The surface this nanobody covered on the phage tail assembly chaperone (TAC) from Eubacteriales was mostly helical, with a hydrophobic patch bordered by glutamates on one side and by glutamine and histidine on another.

Target sequence: MNKTFQWNGEKFYFSALEAETTRKFIPEATKTAKALEDYEKDVVGVGNLLSADDIIAECKIIDAFLDTILGEGAVEKMFKGYDLGERVAATQKLTHLNNAQVKEYGETASKGLFA

Starting nanobody: EVQLVESGGGVVQPGRSLRLSCAASGFTFRLYFMHWVRQAPGKGLEWIGNIDSQGITDYNPSLKSLVTISRDDSTNTLYLQMNSLRAEDTAIYYCARGNFGLGGPYIEFLDYWGKGTLVTVSS

Modelled complex:
Amino acid sequence: MNKTFQWNGEKFYFSALEAETTRKFIPEATKTAKALEDYEKDVVGVGNLLSADDIIAECKIIDAFLDTILGEGAVEKMFKGYDLGERVAATQKLTHLNNAQVKEYGETASKGLFA
Amino acid sequence: EVQLVESGGGVVQPGRSLRLSCAASGFTFRLYFMHWVRQAPGKGLEWIGNIDSQGITDYNPSLKSLVTISRDDSTNTLYLQMNSLRAEDTAIYYCARGNFGLGGPYIEFLDYWGKGTLVTVSS
């Protein structure tokens, strides 16, 4: 099972099946989704384009999520500047790793029960 | 307000192909995992697959050879291509958004759903 998340050559431990990770991942993702929606609704306004300040603000919201999941200081190592698309791509890569680990465990556990 | 509207359902003959569409509005579509889920009459929900912001897809292994998910971020539209349809593919097909654009391996990660479009595969 791959327990290494990588971005821009930086490596971080990530295990979807550890209790602490499970406790954090969904609640923190849900909190982050609400924060982004509230920001876009209340500050940006529905239908408006994101300003440079809005891009920075949304990056910071995502950064709080990533530092919580990957450890304090992770974002500082991962990114150089405020690129919202890069944060989204990195977050989705982390989600693919989480999904792959959960899927691999289910397959291994089934085979283990019968082996 | 987040809205997802599926279209393209209808009655089709076995062996035919069908493409479903999902028009998205009220959020920044290009940043989110988007999902397809179906529910056959009298059955539970069955996850079909998803697609991320860069076009990377993941599929239910039992359906992988039958379906293709794609997205067009310029028109905020999600697509499901289904081939070689069979009677057991009769279902309501739902478009759903992944939470925070992260998506997830389980249906509990889907925070907004369309009303669905009915596909009936019948002679």
């Amino acid at each position: 099972m791959n327990k290494t998340f990588q971005w821009n050559g930086e490596k971080f431990y990530f295990s979807a099946l550890e209790a602490e990770t499970t406790r954090k991942f969904i609640p923190e993702a849900t909190k982050t989704a609400k924060a982004l929606e509230d920001y876009e609704k209340d500050v940006v306004g529905v239908g408006n384009l994101l300003s440079a300040d809005d891009i920075i603000a949304e990056c910071k919201i995502i950064d709080a999520f990533l530092d919580t999941i990957l450890g304090e200081g992770a974002v500082e190592k991962m990114f150089k500047g405020y690129d919202l698309g890069e944060r989204v791509a990195a977050t989705q890569k982390l989600t693919h790793l989480n999904n792959a680990q959960v899927k691999e465990y289910g397959e291994t556990a089934s085979k283990g029960l019968f082996a | 307000e987040v809205q997802l509207v599926e279209s393209g359902g209808g009655v089709v003959q076995p062996g035919r192909s069908l493409r479903l569409s999902c028009a998205a509005s009220g959020f920044t579509f290009r940043l989110y995992f988007m999902h397809w889920v179906r529910q056959a009459p009298g059955k539970g929900l069955e996850w079909i697959g998803n697609i991320d912001s860069q076009g990377i897809t993941d599929y239910n292994p039992s359906l992988k050879s039958l379906v293709t998910i794609s997205r067009d971020d310029s028109t905020n539209t999600l697509y499901l291509q289904m081939n070689s349809l069979r009677a057991e593919d009769t279902a309501i097909y739902y478009c759903a958004r992944g939470n925070f654009g992260l998506g997830g391996p389980y249906i509990e990660f889907l925070d907004y759903w369309g009303k669905g479009t009915l596909v009936t595969v019948s002679s």

Every structure and every effect on binding here came from a computational prediction, and none was measured. Numbering runs sequentially along each chain, without an antibody scheme.

At the start, the binder's CDR3 laid Phe100 and Leu102 on the hydrophobic patch, while its Phe33, Asp52, Ser53 and Ile56 gathered around target Gln92 and His96. Each mutant was built on and compared with the best design so far, which I'll call the reference. All swaps were in the binder.

With Phe100 swapped to Tyr in CDR3, the binder was predicted to track the reference closely. Phenylalanine had touched target Thr32, Ala33, Leu36, Ile62, Phe65 and Thr91, of which tyrosine kept only Leu36. A new contact between binder Trp47 and target Phe114 may have offset the loss. The swap was not kept.

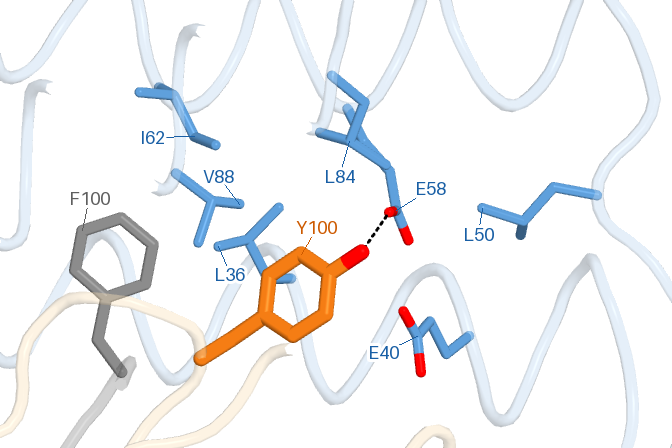
Phe100 to Tyr near target Leu36, Ile62 and Val88, with the old side chain gray, the new one orange and target residues blue. These views use one predicted model apiece and draw its polar contacts as dashes; the description keeps to bonds found in a majority of the models.

For the CDR3 mutant combining Asn99 to Asp with Leu102 to Phe, predicted binding held about steady. Asp99 settled against target Ala33, which asparagine had only grazed. Phe102 kept target Ala29 and traded Thr95 for Thr32, Ala33, Phe65 and Thr91. The wider contact brought no clear benefit, and neither swap was retained.

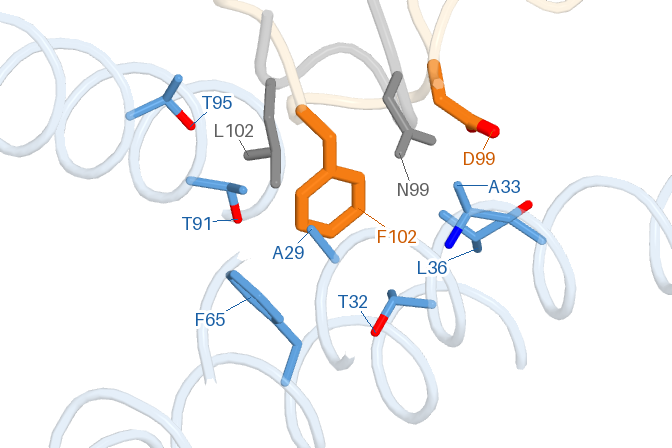
Asn99 to Asp and Leu102 to Phe, with target Ala29, Ala33, Phe65 and Thr95.

Leu31 to Phe in CDR1, paired with Tyr112 to Phe in CDR3, registered as essentially no change in computed binding. Phe31 reached target Leu84 as well as Val88, Phe112 gave up a faint touch on target Glu37, and binder Trp47 met target Phe114. The reference stayed as it was.

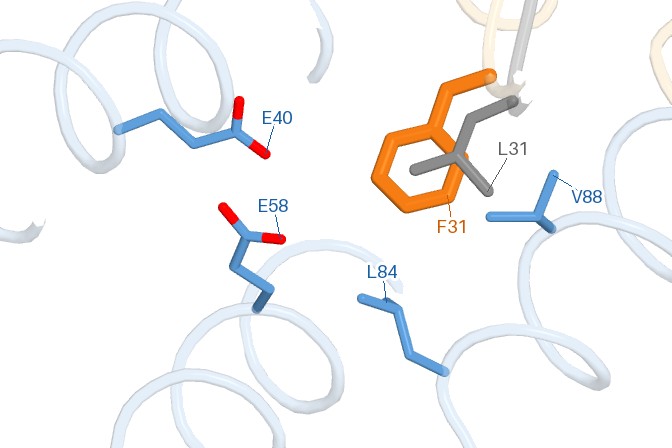
Leu31 to Phe beside target Leu84 and Val88.

In the predictions, Phe100 to Pro appeared to compromise binding severely. The mutant could not be placed reliably on the target and was dropped. Proline removes the ring that had covered the hydrophobic patch, but it also restricts the backbone and lacks an amide hydrogen, so it may have distorted CDR3 too.

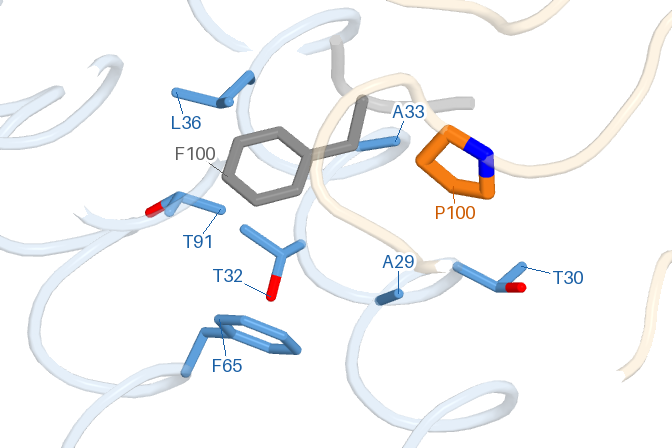
Phe100 to Pro with target Thr32, Ala33, Leu36 and Phe65.

The Ser53 to Phe mutant was modelled as a worse binder than the reference. This CDR2 serine had hydrogen-bonded to target Gln92, partly through backbone, whereas the mutant had no dependable binding position. A bulky ring with no hydroxyl probably fitted poorly at such a close polar contact, and serine stayed.

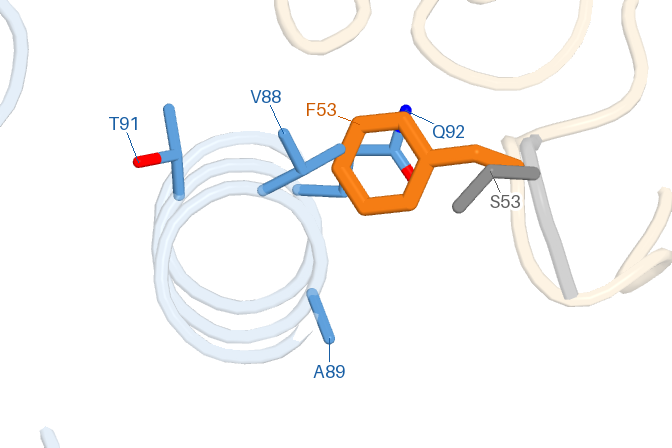
Ser53 to Phe, overlaid on the reference pose, near target Ala89 and Gln92.

Carrying both Asp52 to Asn and Ser53 to Val, the binder was expected to fall far short of the reference. Asp52 had rested against target Gln92 and His96, hydrogen-bonding to the histidine. The pair removed a charge and a hydroxyl from CDR2 and left the binding geometry uncertain. Both were discarded, though neither could be blamed alone.

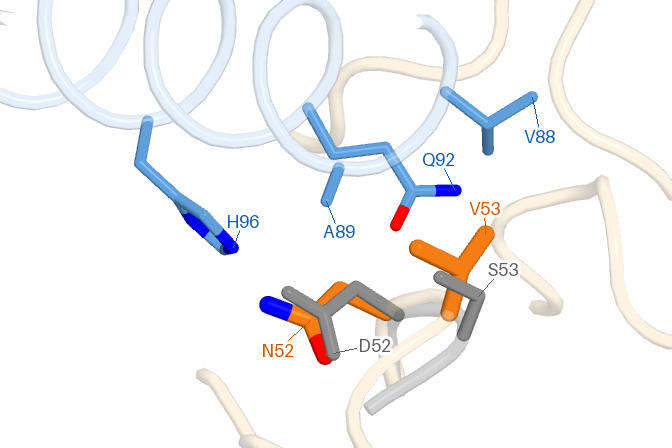
Asp52 to Asn and Ser53 to Val, superimposed on the reference pose, with target Gln92 and His96.

For Asp52 to Gln alone, predicted binding strength shrank sharply. No trustworthy arrangement of the complex emerged, so there were no new contacts to read. Glutamine is longer and neutral, which suggested that the bond to target His96 depended on aspartate's short reach, its charge or both. Aspartate remained.

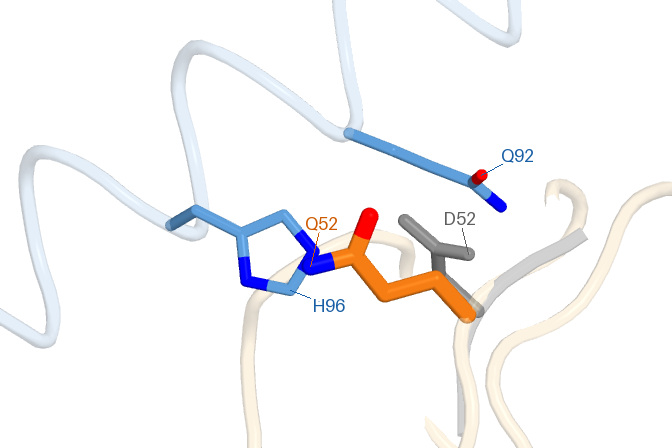
Asp52 to Gln, placed on the reference pose, beside target Gln92 and His96.

Gln54 to Trp in CDR2, together with Pro105 to Lys in CDR3, was a large regression in computed binding. Gln54 had brushed target Ala89 and Gln92, and Pro105 had made no consistent contact. The mutant's placement was unresolved, leaving crowding by tryptophan and a changed CDR3 shape as possible causes. Neither swap went forward.

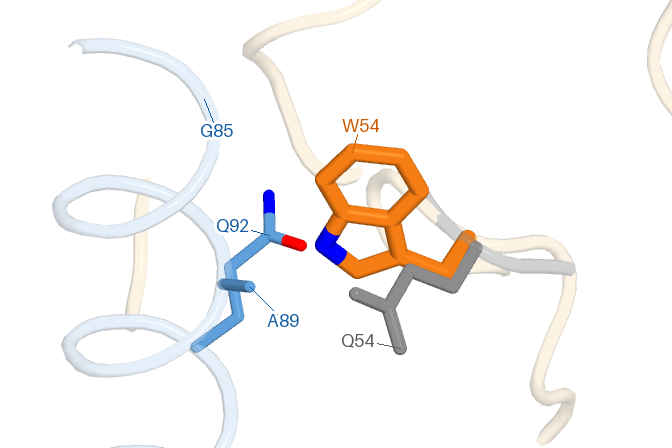
Gln54 to Trp, overlaid on the reference pose, near target Gly85, Ala89 and Gln92.

By the calculations, Gly101 to Phe appeared to boost binding, and this mutant became the reference. Glycine had only skimmed target Gln92. The new CDR3 residue lay against target Ala29, Thr32, Ala33, Leu36, Ile62 and Thr91, with a backbone hydrogen bond to Thr95. Burying its ring probably drove the gain, although it partly took over from binder Phe100, which let go of target Thr32, Ala33 and Ile62. Elsewhere, binder Glu1 gained a backbone hydrogen bond with target Gly45, and binder Leu31 reached target Leu84.

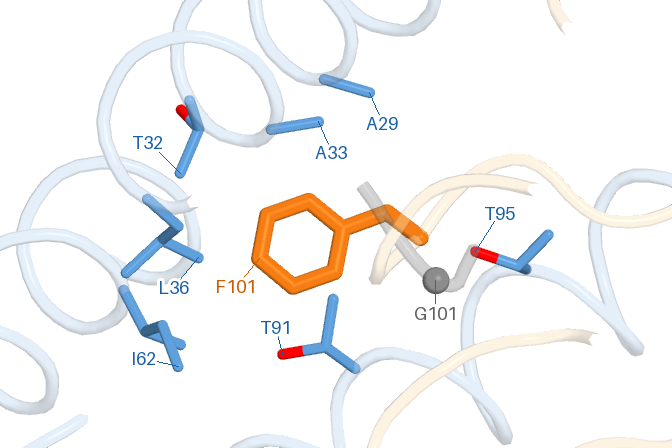
Gly101 to Phe among target Ala29, Thr32, Ala33, Leu36, Ile62, Thr91 and Thr95.

Against this target, the Arg97 to Ser mutant was predicted to be a weaker binder and was set aside. At the base of CDR3, arginine had formed a salt bridge with target Glu37 in the starting design, though it made only glancing contact in the current reference. Serine made no lasting contact. Losing positive charge near an acidic residue may have mattered, despite a new salt bridge from binder Asp58 to target Lys103.

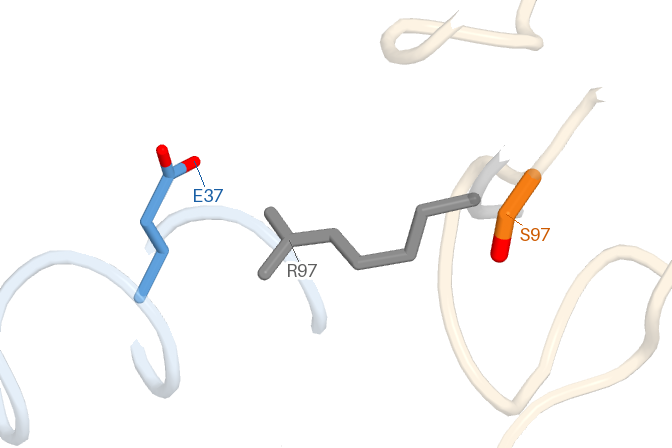
Arg97 to Ser next to target Glu37.

With Phe33 changed to Tyr in CDR1, the binder was expected to roughly match the reference. Either ring sat against target Gln92 and His96, although binder Asp52 lost its packing on those residues in the mutant. The hydroxyl seemed tolerable in these polar surroundings without adding much, so Phe33 stayed.

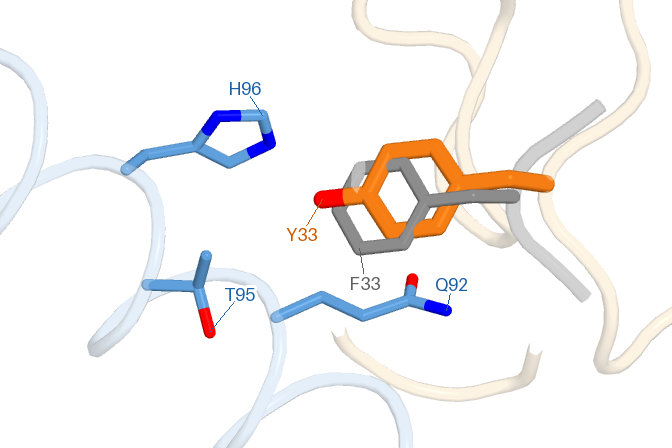
Phe33 to Tyr with target Gln92, Thr95 and His96.

For Thr28 to Tyr in CDR1 plus Gln54 to Val in CDR2, modelled binding weakened. Tyr28 leaned on target Leu50, where threonine had lightly touched target Glu40, Val44 and Leu50. Val54 lost the contact that glutamine by then made with target Ala89, and binder Asp52 packed less on target Gln92. The CDR2 losses may have outweighed the gain, but the swaps were not separated, and both were dropped.

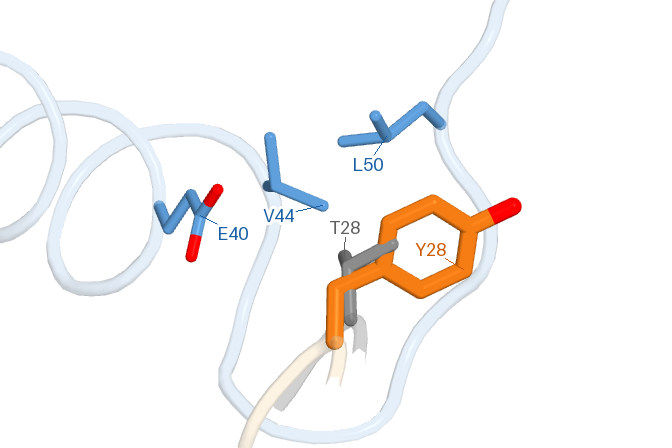
Thr28 to Tyr near target Glu40, Val44 and Leu50.

Tyr32 to Leu in CDR1 came out as a major step back in predicted binding. Tyrosine had only grazed target Glu37, Glu40 and Gln92, and leucine still grazed Gln92, so direct contacts explained little. However, binder Phe100 lost its backbone hydrogen bond to target Gln92, while binder Tyr106 found target Ile26 and Asn98. Tyr32, which was retained, may have been helping to position CDR3.

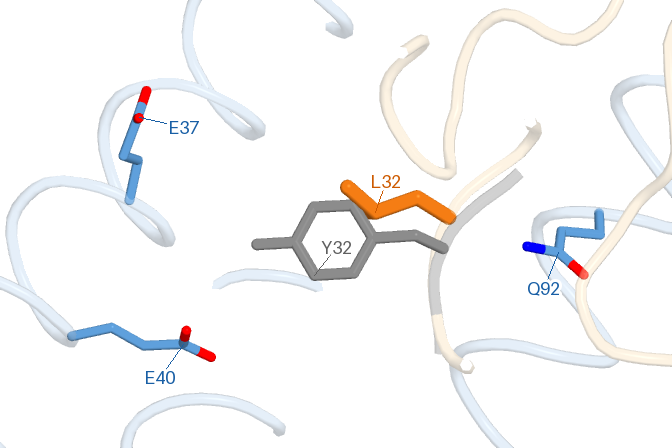
Tyr32 to Leu beside target Glu37, Glu40 and Gln92.

As modelled, Phe100 to Ile appeared to strengthen binding, and it joined Phe101 in the reference. With that neighbour present, Phe100 had been lying on target Leu36 and the charged Glu40. Isoleucine contacted target Leu36 and Val88 and preserved the backbone hydrogen bond to Gln92. A compact branched side chain plausibly suited these aliphatic partners once Phe101 occupied the main patch.

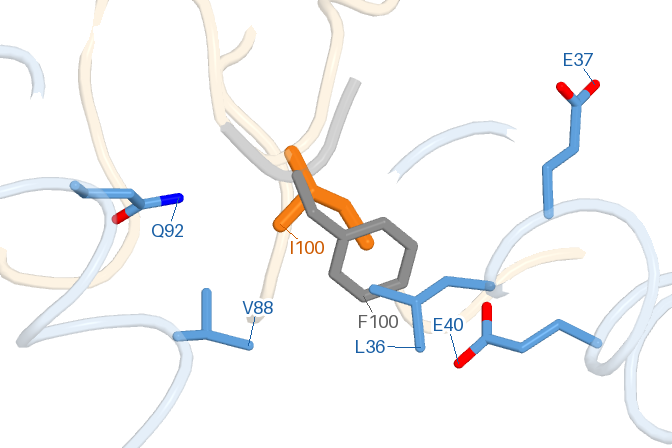
Phe100 to Ile with target Leu36, Glu40, Val88 and Gln92.

The Phe27 to Trp mutant was computed to be about as good a binder as the reference. This CDR1 phenylalanine had scarcely reached target Val44, and tryptophan found no stable partner. A few peripheral contacts disappeared at little apparent cost, including a hydrogen bond from binder Thr28 to target Glu40. The swap was not adopted.

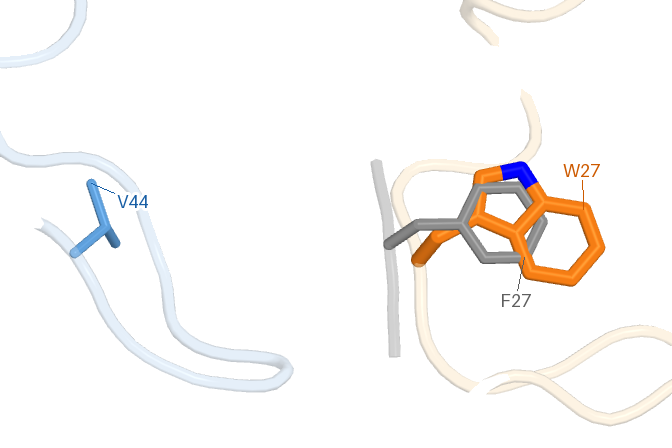
Phe27 to Trp near target Val44.

With Gln54 swapped to Tyr, the binder was predicted to underperform the reference by a wide margin. Both side chains contacted target Ala89. Binder Phe109 gained target Ile26, and binder Glu1 lost its bond to target Gly45, but these shifts did not explain so large a drop. Glutamine was kept.

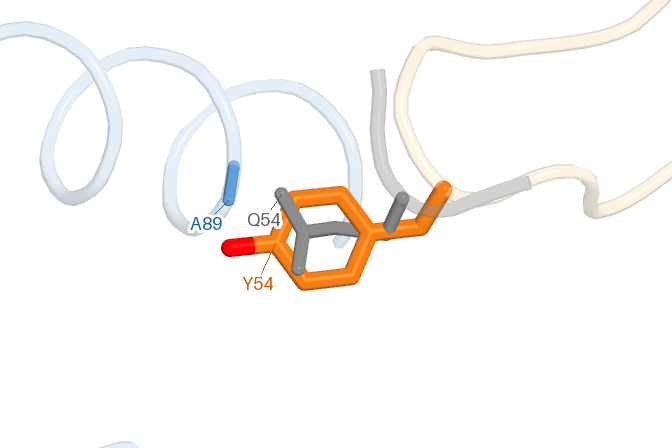
Gln54 to Tyr beside target Ala89.

For Thr28 to Arg in CDR1 combined with Asp58 to Glu in CDR2, predicted binding grew stronger, and both entered the reference. Threonine had hydrogen-bonded to target Glu40. Arginine formed salt bridges with target Glu40 and Glu58 and a hydrogen bond to the backbone of target Leu36. The binder's own Glu58 reached target His96, where the shorter aspartate had lacked a steady partner. Charge pairing was an attractive explanation, but either swap could have contributed.

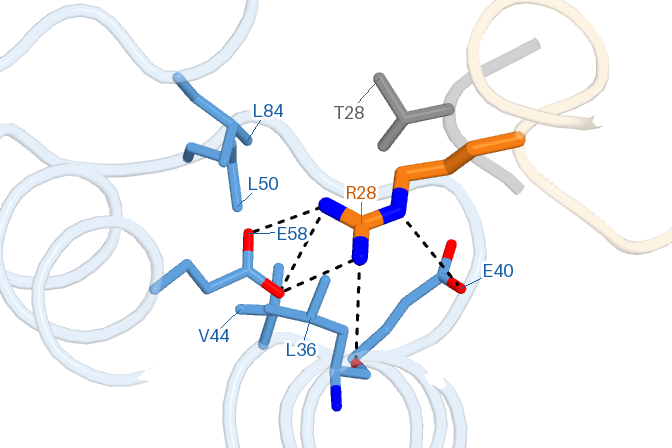
Thr28 to Arg with target Leu36, Glu40 and Glu58.

In the calculations, Asp52 to Tyr appeared to damage binding badly and was rejected. Tyrosine still lay against target Gln92 and His96, now hydrogen-bonding to the histidine's backbone. Yet binder Phe33 and Ile56 both lost that histidine, and binder Arg28 exchanged its salt bridge to target Glu58 for contacts with target Asn48 and Leu50. The larger residue seemed to have unsettled the surrounding interface.

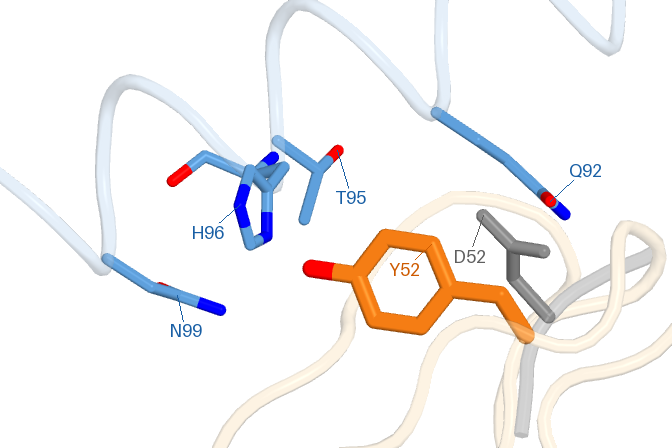
Asp52 to Tyr among target Gln92, Thr95, His96 and Asn99.

The mutant with Arg28 to Thr and Leu31 to Phe was a poorer predicted binder than the reference and was not kept. Threonine gave up the salt bridges and merely brushed target Glu40. Phe31 added target Leu84, while binder Ile100 lost target Leu36. Since Phe31 had been tolerated in an earlier pair, losing arginine was the likelier cause, though this was not isolated.

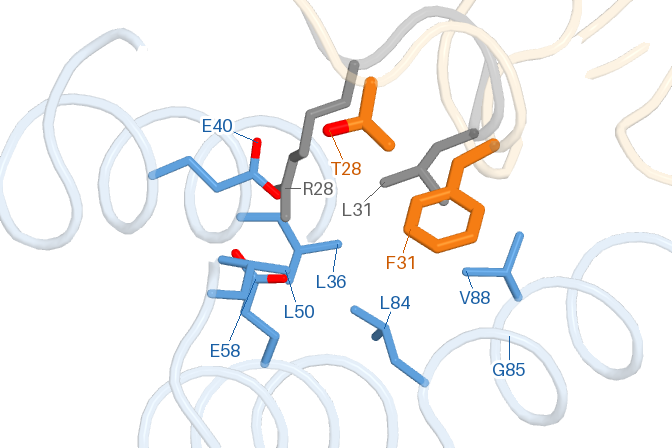
Arg28 to Thr and Leu31 to Phe, with target Glu40, Glu58, Leu84 and Val88.

The best design overall carried Thr28 to Arg, Asp58 to Glu, Phe100 to Ile and Gly101 to Phe. It was predicted to bind far better than the start, with a confidently modelled interface.

Its sequence: EVQLVESGGGVVQPGRSLRLSCAASGFRFRLYFMHWVRQAPGKGLEWIGNIDSQGITEYNPSLKSLVTISRDDSTNTLYLQMNSLRAEDTAIYYCARGNIFLGGPYIEFLDYWGKGTLVTVSS

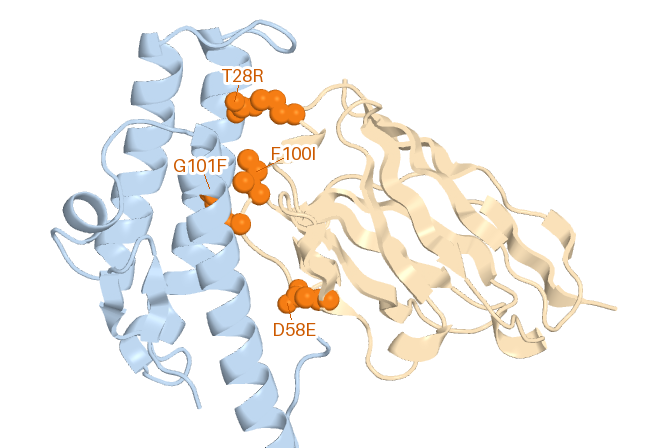
The whole final complex, with the target pale blue, the binder pale orange and side chains that differ from the start as orange spheres.

For this target, the predictions favored a binder with an aromatic ring at 101 on the patch around target Ala33, Leu36 and Ile62, and a branched aliphatic residue beside it at 100. They favored positive charge toward the acidic edge, with binder Arg28 facing target Glu40 and Glu58, and binder Arg97 facing target Glu37. Around target Gln92 and His96, they preferred the binder's short polar Asp52 and Ser53, with either phenylalanine or tyrosine at 33. Binder Glu58 fitted there too, although its separate value was unknown.

The changes to avoid in the binder, by the same predictions, were proline at 100, longer or neutral residues at 52, hydrophobic ones at 53, and replacing Tyr32 or Gln54 just because their contacts looked minor. Larger rings at 27, 31 and 102 brought no predicted gain in the mutants that carried them.